Scientist: The target is the probable dual-specificity RNA methyltransferase RlmN, from bacteria: MNKINIKDLGPEELEDFVINLGEKSYRATQLGKWIYKRGVSSFDKMTDLSKDFRASLSQAATISSLKMIEERISFDGTKKYIFGLFDGNRIESVLIPENGRNTLCISAQVGCALGCTFCLTGRVGRIRNLKTSEILDQFLEVNNRNNGSVTNIVFMGMGEPLDNLENTVKALKTFTHPDFIGFSPKRITVSTSGIVPKIRELGKQISVNLSVSLNAPTDELRNEIMPINKKYPIRELIEESARFPVPRRKTLTFEYVLINGVNDSDEDARKLGDLLMGVRCKVNLIPFNEAYPLPYKSPPDERVFGFQKVLLSYGLHVRIRKNRGRDILGACGQLAADYPLNNKRAYKFSNQVKED

The starting design is an 88-residue minibinder: MRITDRLEDYIDNFDDEDVEDIAEVIIFIAEDRIENSDNSRTRSEYRRFLRRFKRFFSDDFFDDDDDDDAYDAFQDLIRELIDLVEDD

Folding the sequences together gives this model.
Amino acid sequence: MNKINIKDLGPEELEDFVINLGEKSYRATQLGKWIYKRGVSSFDKMTDLSKDFRASLSQAATISSLKMIEERISFDGTKKYIFGLFDGNRIESVLIPENGRNTLCISAQVGCALGCTFCLTGRVGRIRNLKTSEILDQFLEVNNRNNGSVTNIVFMGMGEPLDNLENTVKALKTFTHPDFIGFSPKRITVSTSGIVPKIRELGKQISVNLSVSLNAPTDELRNEIMPINKKYPIRELIEESARFPVPRRKTLTFEYVLINGVNDSDEDARKLGDLLMGVRCKVNLIPFNEAYPLPYKSPPDERVFGFQKVLLSYGLHVRIRKNRGRDILGACGQLAADYPLNNKRAYKFSNQVKED
Amino acid sequence: MRITDRLEDYIDNFDDEDVEDIAEVIIFIAEDRIENSDNSRTRSEYRRFLRRFKRFFSDDFFDDDDDDDAYDAFQDLIRELIDLVEDD
Repeated sequence: MNKINIKDLGPEELEDFVINLGEKSYRATQLGKWIYKRGVSSFDKMTDLSKDFRASLSQAATISSLKMIEERISFDGTKKYIFGLFDGNRIESVLIPENGRNTLCISAQVGCALGCTFCLTGRVGRIRNLKTSEILDQFLEVNNRNNGSVTNIVFMGMGEPLDNLENTVKALKTFTHPDFIGFSPKRITVSTSGIVPKIRELGKQISVNLSVSLNAPTDELRNEIMPINKKYPIRELIEESARFPVPRRKTLTFEYVLINGVNDSDEDARKLGDLLMGVRCKVNLIPFNEAYPLPYKSPPDERVFGFQKVLLSYGLHVRIRKNRGRDILGACGQLAADYPLNNKRAYKFSNQVKED
Repeated sequence: MRITDRLEDYIDNFDDEDVEDIAEVIIFIAEDRIENSDNSRTRSEYRRFLRRFKRFFSDDFFDDDDDDDAYDAFQDLIRELIDLVEDD
């Protein structure tokens, strides 16, 4: 590889790169402002940089972009983007307008290796981690196309961000760098299925919101629907997540996908309330988003409200999340970037859940 | 953790986006105590609280002009509910 993609460099690496080209470190800040604030992708247009420096950059580096293959717009205003990657793979991002916020849901991997039974991304299988540039470019492309209106970022698209920790951290540092993208950490959420040592490692490097996909009140049930639980049981997951340094006045969030006849009983809700006793947290209840060929059904509204009522009786901070973008397959657990679904992975997965 | 312990935690640990969710918890607790109390004095106290809370919450709290007075008033309402629950 002859040239480096500038967007694959974290802020510290960008400084080192600029120094290795014979320039002072503050030139890295200038370069980053051109790329991330001004959206410039040609070194020749960066006129506060010397001609010699621009020439060195052109010989040593490139500035990437993503190709938008498709934009789908829901009747509820949600926008789904399918992006083409340099190697022919595809990813999705979803822009969700709600209550004066414009939240961009971004992907961290092509596919996902964790194999949760209720998510189409798991049926795609894991193909590869995204590079730092590919994480950032989802924001840069969508934000530019939407007049700079993105206000919040959530890693809730395709893949597990903690299975791609190095690139995720570099992207987070660029997202929050005041001279670059400049998002407040309070407006960024990292979601995880529960790779416990990676939660600890992330927390040593950055403070952002953490969302944990819990989805069951017991290890027995969680083992059936989220194979990662066999390695990192619920107690270990909650203990480590509770230590994660969320931003000031923010609170750890647990996500709970309600699946009809699987995890949505009043007894399951009582077990969840008992489990979260003594834990400072929010709970997001998400009625399951049906998607072929997943074998699960969304619970009726009465079941969802009943589950919520039990949790409210514990004094828990509970929100039922309204699904957005269902008509364009942009809702939680529906992202597959039009890949063929992996029948071998789906069969093995389905067999484990159904027979266990 | 008692329900009052969790309510006390909310006094110190919420932001603007949490307010509507916490208000729903407060309303649920008050309504549950009204429905399940055999004591008419207790039911009357929770009904009075709930009327004040719903009026304040729906009229003032969703105004775009969020200020320190609105936050203080919300915290005081949570403290009032705590007192009712502890006396109950």

Colleague: All structures and binding outcomes here are predictions from modelled complexes, not measurements.

Scientist: Is the binder substitution Y10E tolerated without loss of affinity?

Colleague: No, predicted affinity falls sharply. Y10, in the binder's first helix, rests against target H317 and hydrogen-bonds to the backbone of G315 and H317. With glutamate, the binder has no reliable placement. The shorter, charged side chain probably cannot replace the ring or its hydroxyl. The starting design remains the running best.

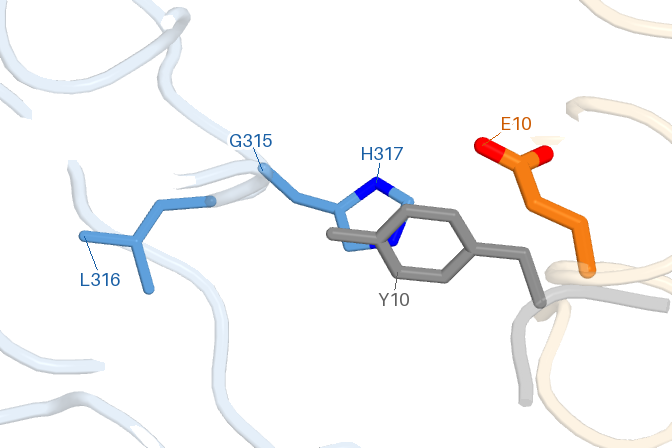
Y10E beside target G315, L316 and H317, with the old side chain gray, the new one orange and target residues blue. These views use one predicted model apiece and draw its polar contacts as dashes; only those that persist from model to model count as bonds in the text.

Scientist: Does R6L/D18Y leave binding unchanged?

Colleague: No, predicted binding goes down, so neither is kept. Binder R6, in helix 1, hydrogen-bonds to the backbone of target L276 and V279. Binder D18, in helix 2, forms a salt bridge with target K282. Leucine's side chain cannot donate hydrogen bonds and tyrosine lacks the charge, so either could be responsible, and how the variant sits is uncertain.

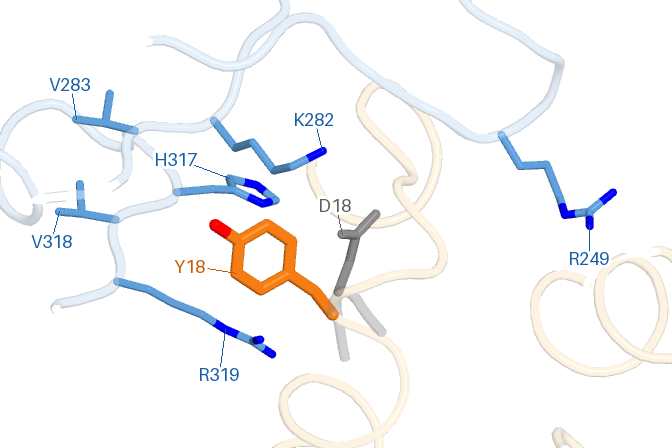
D18Y with nearby target residues including K282, H317 and R319.

Scientist: Is F28V/I29L predicted to strengthen or weaken binding?

Colleague: It is predicted to strengthen it. In binder helix 2, F28 lies against target K309, L312 and S313, and the smaller valine retains L312 and S313. Binder I29 has no lasting contact, whereas leucine reaches target S313 and G315. Elsewhere, binder R6 gains a hydrogen bond to the target M277 backbone and binder D18 a salt bridge to target R319, while binder E17 and E24 lose their links to target K250 and Q308. The pair may seat the helix better, though neither substitution can be credited alone. This becomes the running best.

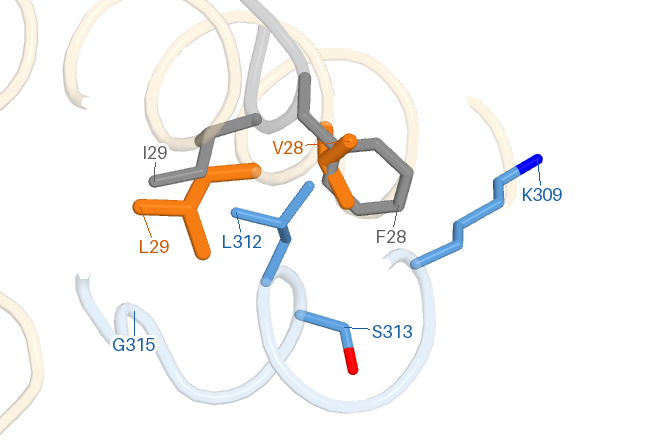
F28V/I29L beside target K309, L312, S313 and G315.

Scientist: Would D9I be a step backward for this binder?

Colleague: Yes, modelled binding worsens greatly, and it is dropped. D9, in binder helix 1, lies against target R280 and forms a salt bridge with it. The isoleucine variant finds no convincing pose, which suggests that a hydrophobic side chain cannot stand in for that charge pairing.

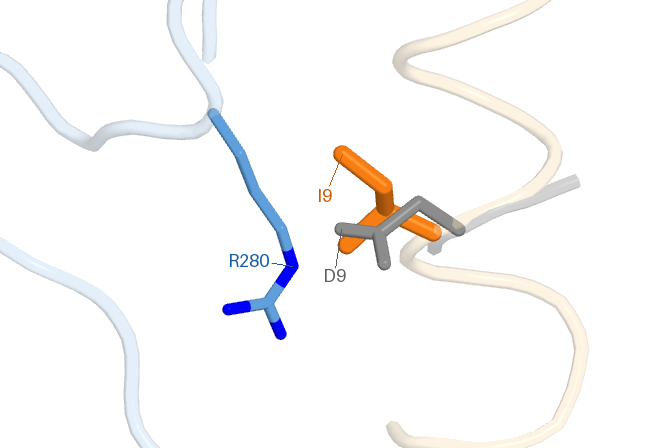
D9I laid onto the earlier design's pose, beside target R280.

Scientist: Tell me plainly whether E24L helps or harms binding.

Colleague: It helps a great deal in the prediction. This helix 2 position of the binder touches target L312 both before and after, so no new partner explains the gain. Leucine is probably a better neighbour for that hydrophobic side chain, as it avoids the cost of partly burying a charge. E24L joins the running best.

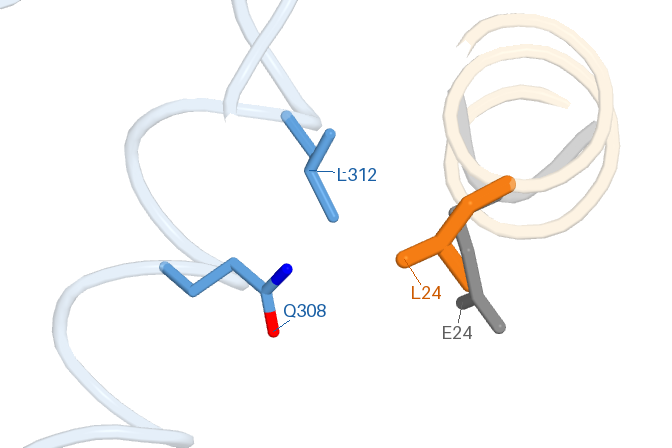
E24L beside target Q308 and L312.

Scientist: Would you expect M1Q/D9Q/V25S to destabilise the complex?

Colleague: Yes, it is expected to be much less stable, so the running best stands. Binder M1, in the opening loop, contacts target M277, G278 and R280. Binder D9 pairs with target R280, and binder V25, in helix 2, sits against target L312 and G315. The variant cannot be placed with confidence. Losing the charge at 9 or the hydrophobic surface at 25 could explain that, but the three effects are not separated.

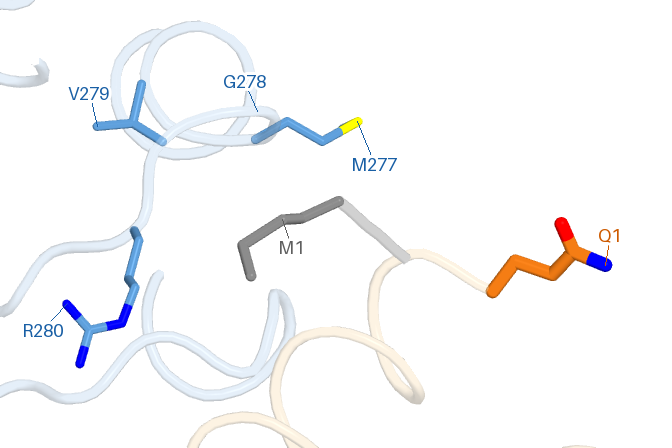
M1Q laid onto the earlier design's pose, beside target M277, G278, V279 and R280.

Scientist: Is V25F/V28M tolerated without loss of affinity?

Colleague: No, much of the predicted affinity is lost, and both valines stay. On the binder's second helix, V25 meets target L312 and G315, and V28 meets target L312 and S313. The replacements are still hydrophobic, yet no clear binding arrangement emerges. One or both may be too bulky where the helices meet.

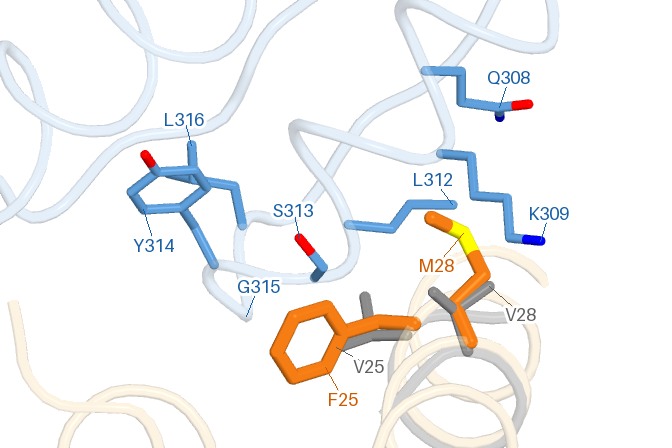
V25F/V28M with target residues including K309, L312, S313 and G315.

Scientist: Does E35D leave binding unchanged?

Colleague: Yes, predicted binding is about the same. Neither acid, farther along binder helix 2, keeps in contact with the target, so the shortening presumably matters little. The running best retains E35.

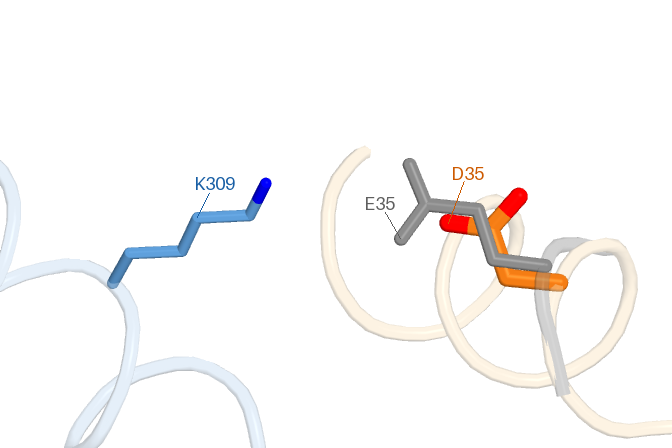
E35D shown with target K309.

Scientist: Is R6A/N13F/F14Y predicted to strengthen or weaken binding?

Colleague: It is predicted to weaken it severely, and is not carried forward. In the running best, R6 hydrogen-bonds to the backbone of target L276, M277 and V279 and lies along G315 and L316. Binder N13, in helix 1, touches target R249, while binder F14, in the following loop, has no persistent partner. The variant's placement is unreliable. Cutting arginine back to alanine is a plausible cause, though the other substitutions may contribute.

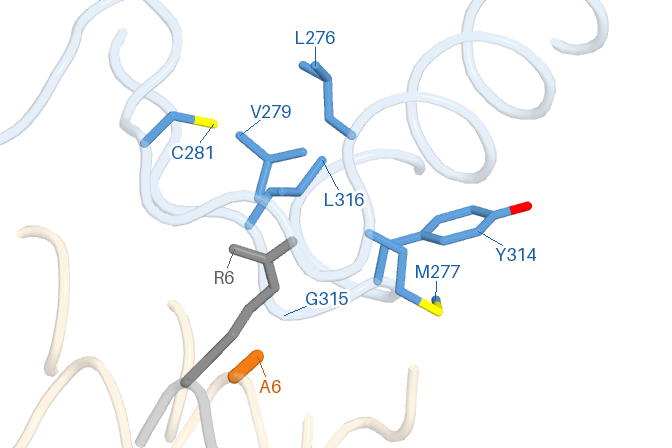
R6A with target residues including L276, M277, V279 and L316.

Scientist: Would I11V/Q75L be a step backward?

Colleague: No, the prediction is more like standing still. These positions, in binder helices 1 and 4, do not consistently engage the target before or after, which probably explains the indifference. Neither substitution is adopted.

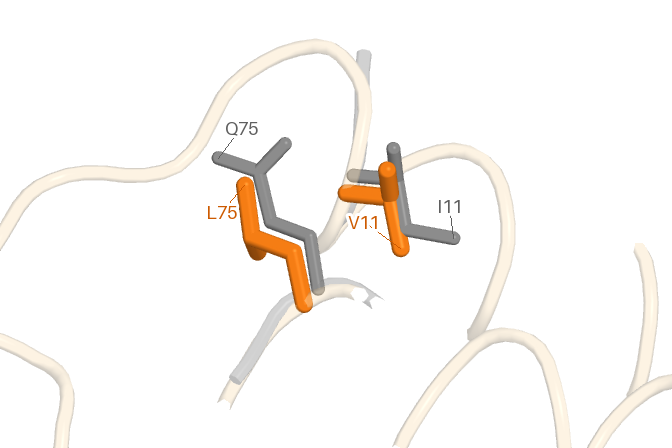
I11V/Q75L, with no target residue close enough to be drawn.

Scientist: Plainly, does R6L/N13Q/I22N help or harm?

Colleague: It harms predicted binding badly, so the running best is unchanged. Leucine lacks the groups with which binder R6 bonds to the target backbone. The step also alters binder N13, beside target R249, and makes binder I22, a helix 2 residue touching target H317, polar. No dependable pose results. Replacing R6 again accompanies a loss, but never on its own.

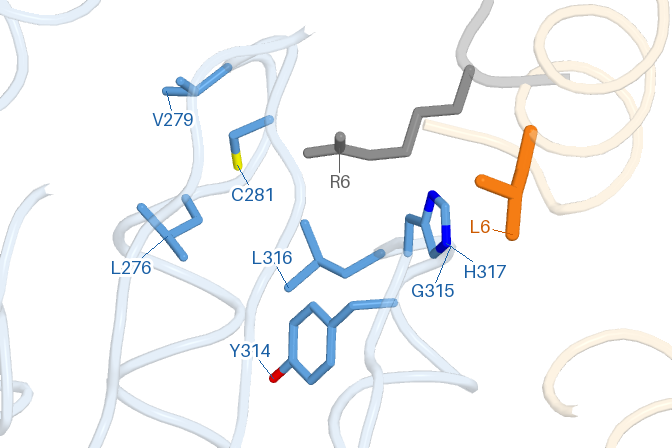
R6L with target residues including L276, V279, G315 and L316.

Scientist: Would you expect R6H/E35K/S40R to destabilise the complex?

Colleague: Yes, the modelled complex is strongly destabilised, and the variant is set aside. Binder H6 touches target M277, G278, G315 and L316, but arginine's hydrogen bonds to the backbone are gone. Binder M1 also loses its backbone bond to target M277, although binder E17 regains its salt bridge to target K250. Binder positions 35 and 40, the latter in helix 3, make no stable contact either way. The missing hydrogen bonds seem the likeliest cause, but added positive charge may also suit this basic site poorly.

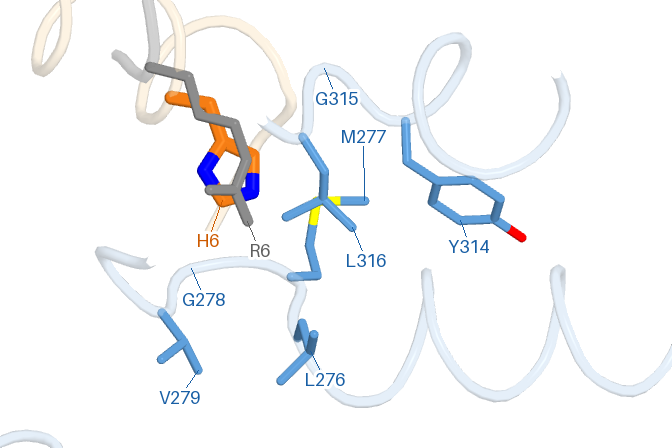
R6H with target residues including M277, G278, G315 and L316.

Scientist: Is D15E/I26V/D32N tolerated without loss of affinity?

Colleague: Yes, and predicted affinity even improves. Binder D15, in the loop after helix 1, only grazes target K250, whereas the longer glutamate forms a salt bridge with it. In binder helix 2, position 26 has no regular target contact either way, N32 now brushes target S313, and I22 loses touch with target H317. The extra reach at 15 may explain the gain, though it is not isolated. All three are kept.

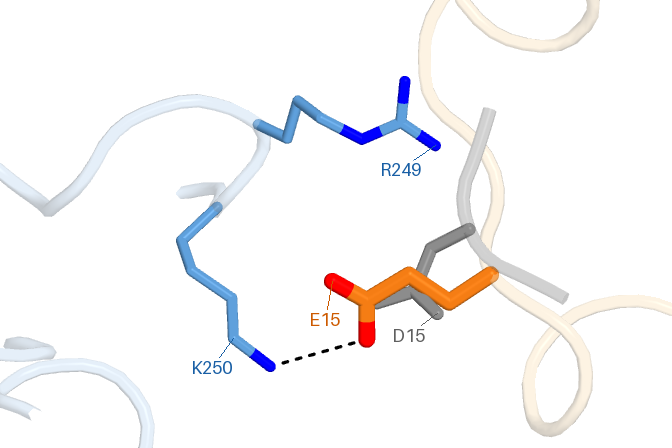
D15E beside target R249 and K250.

Scientist: Which design is best overall?

Colleague: The one carrying D15E/E24L/I26V/F28V/I29L/D32N, which has a confidently modelled interface and is predicted to bind far better than the start: MRITDRLEDYIDNFEDEDVEDIALVVIVLAENRIENSDNSRTRSEYRRFLRRFKRFFSDDFFDDDDDDDAYDAFQDLIRELIDLVEDD

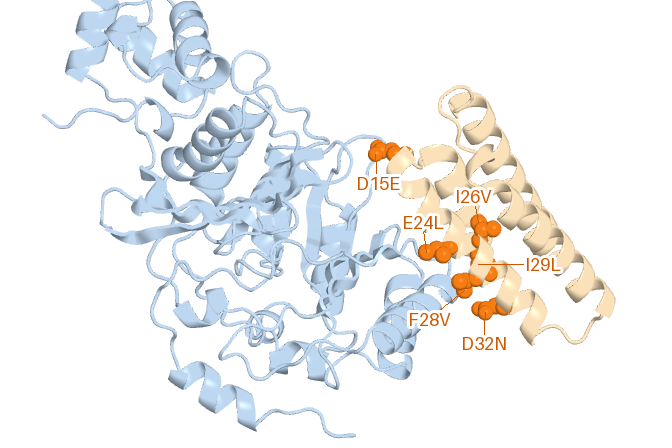
The whole final complex, with the target pale blue, the binder pale orange and side chains that differ from the start as orange spheres.

Scientist: What does this target want from a binder?

Colleague: The predictions favor hydrogen-bond donors that reach the target backbone: arginine at binder position 6 for target L276, M277 and V279, and tyrosine at 10 for target G315 and H317. They also favor acids facing the target's basic residues, pairing binder D9 with R280, E15 with K250, E17 with R101, D18 with K282 and R319, and D21 with R319. Against the target helix around L312 and S313, they favor moderately sized hydrophobic side chains: binder L24, V25, V28 and L29.

Single substitutions argue against glutamate at binder positions 10 or 24 and isoleucine at 9. Combined ones suggest, less directly, that one should avoid replacing R6, making 25 polar, or enlarging 25 and 28 together.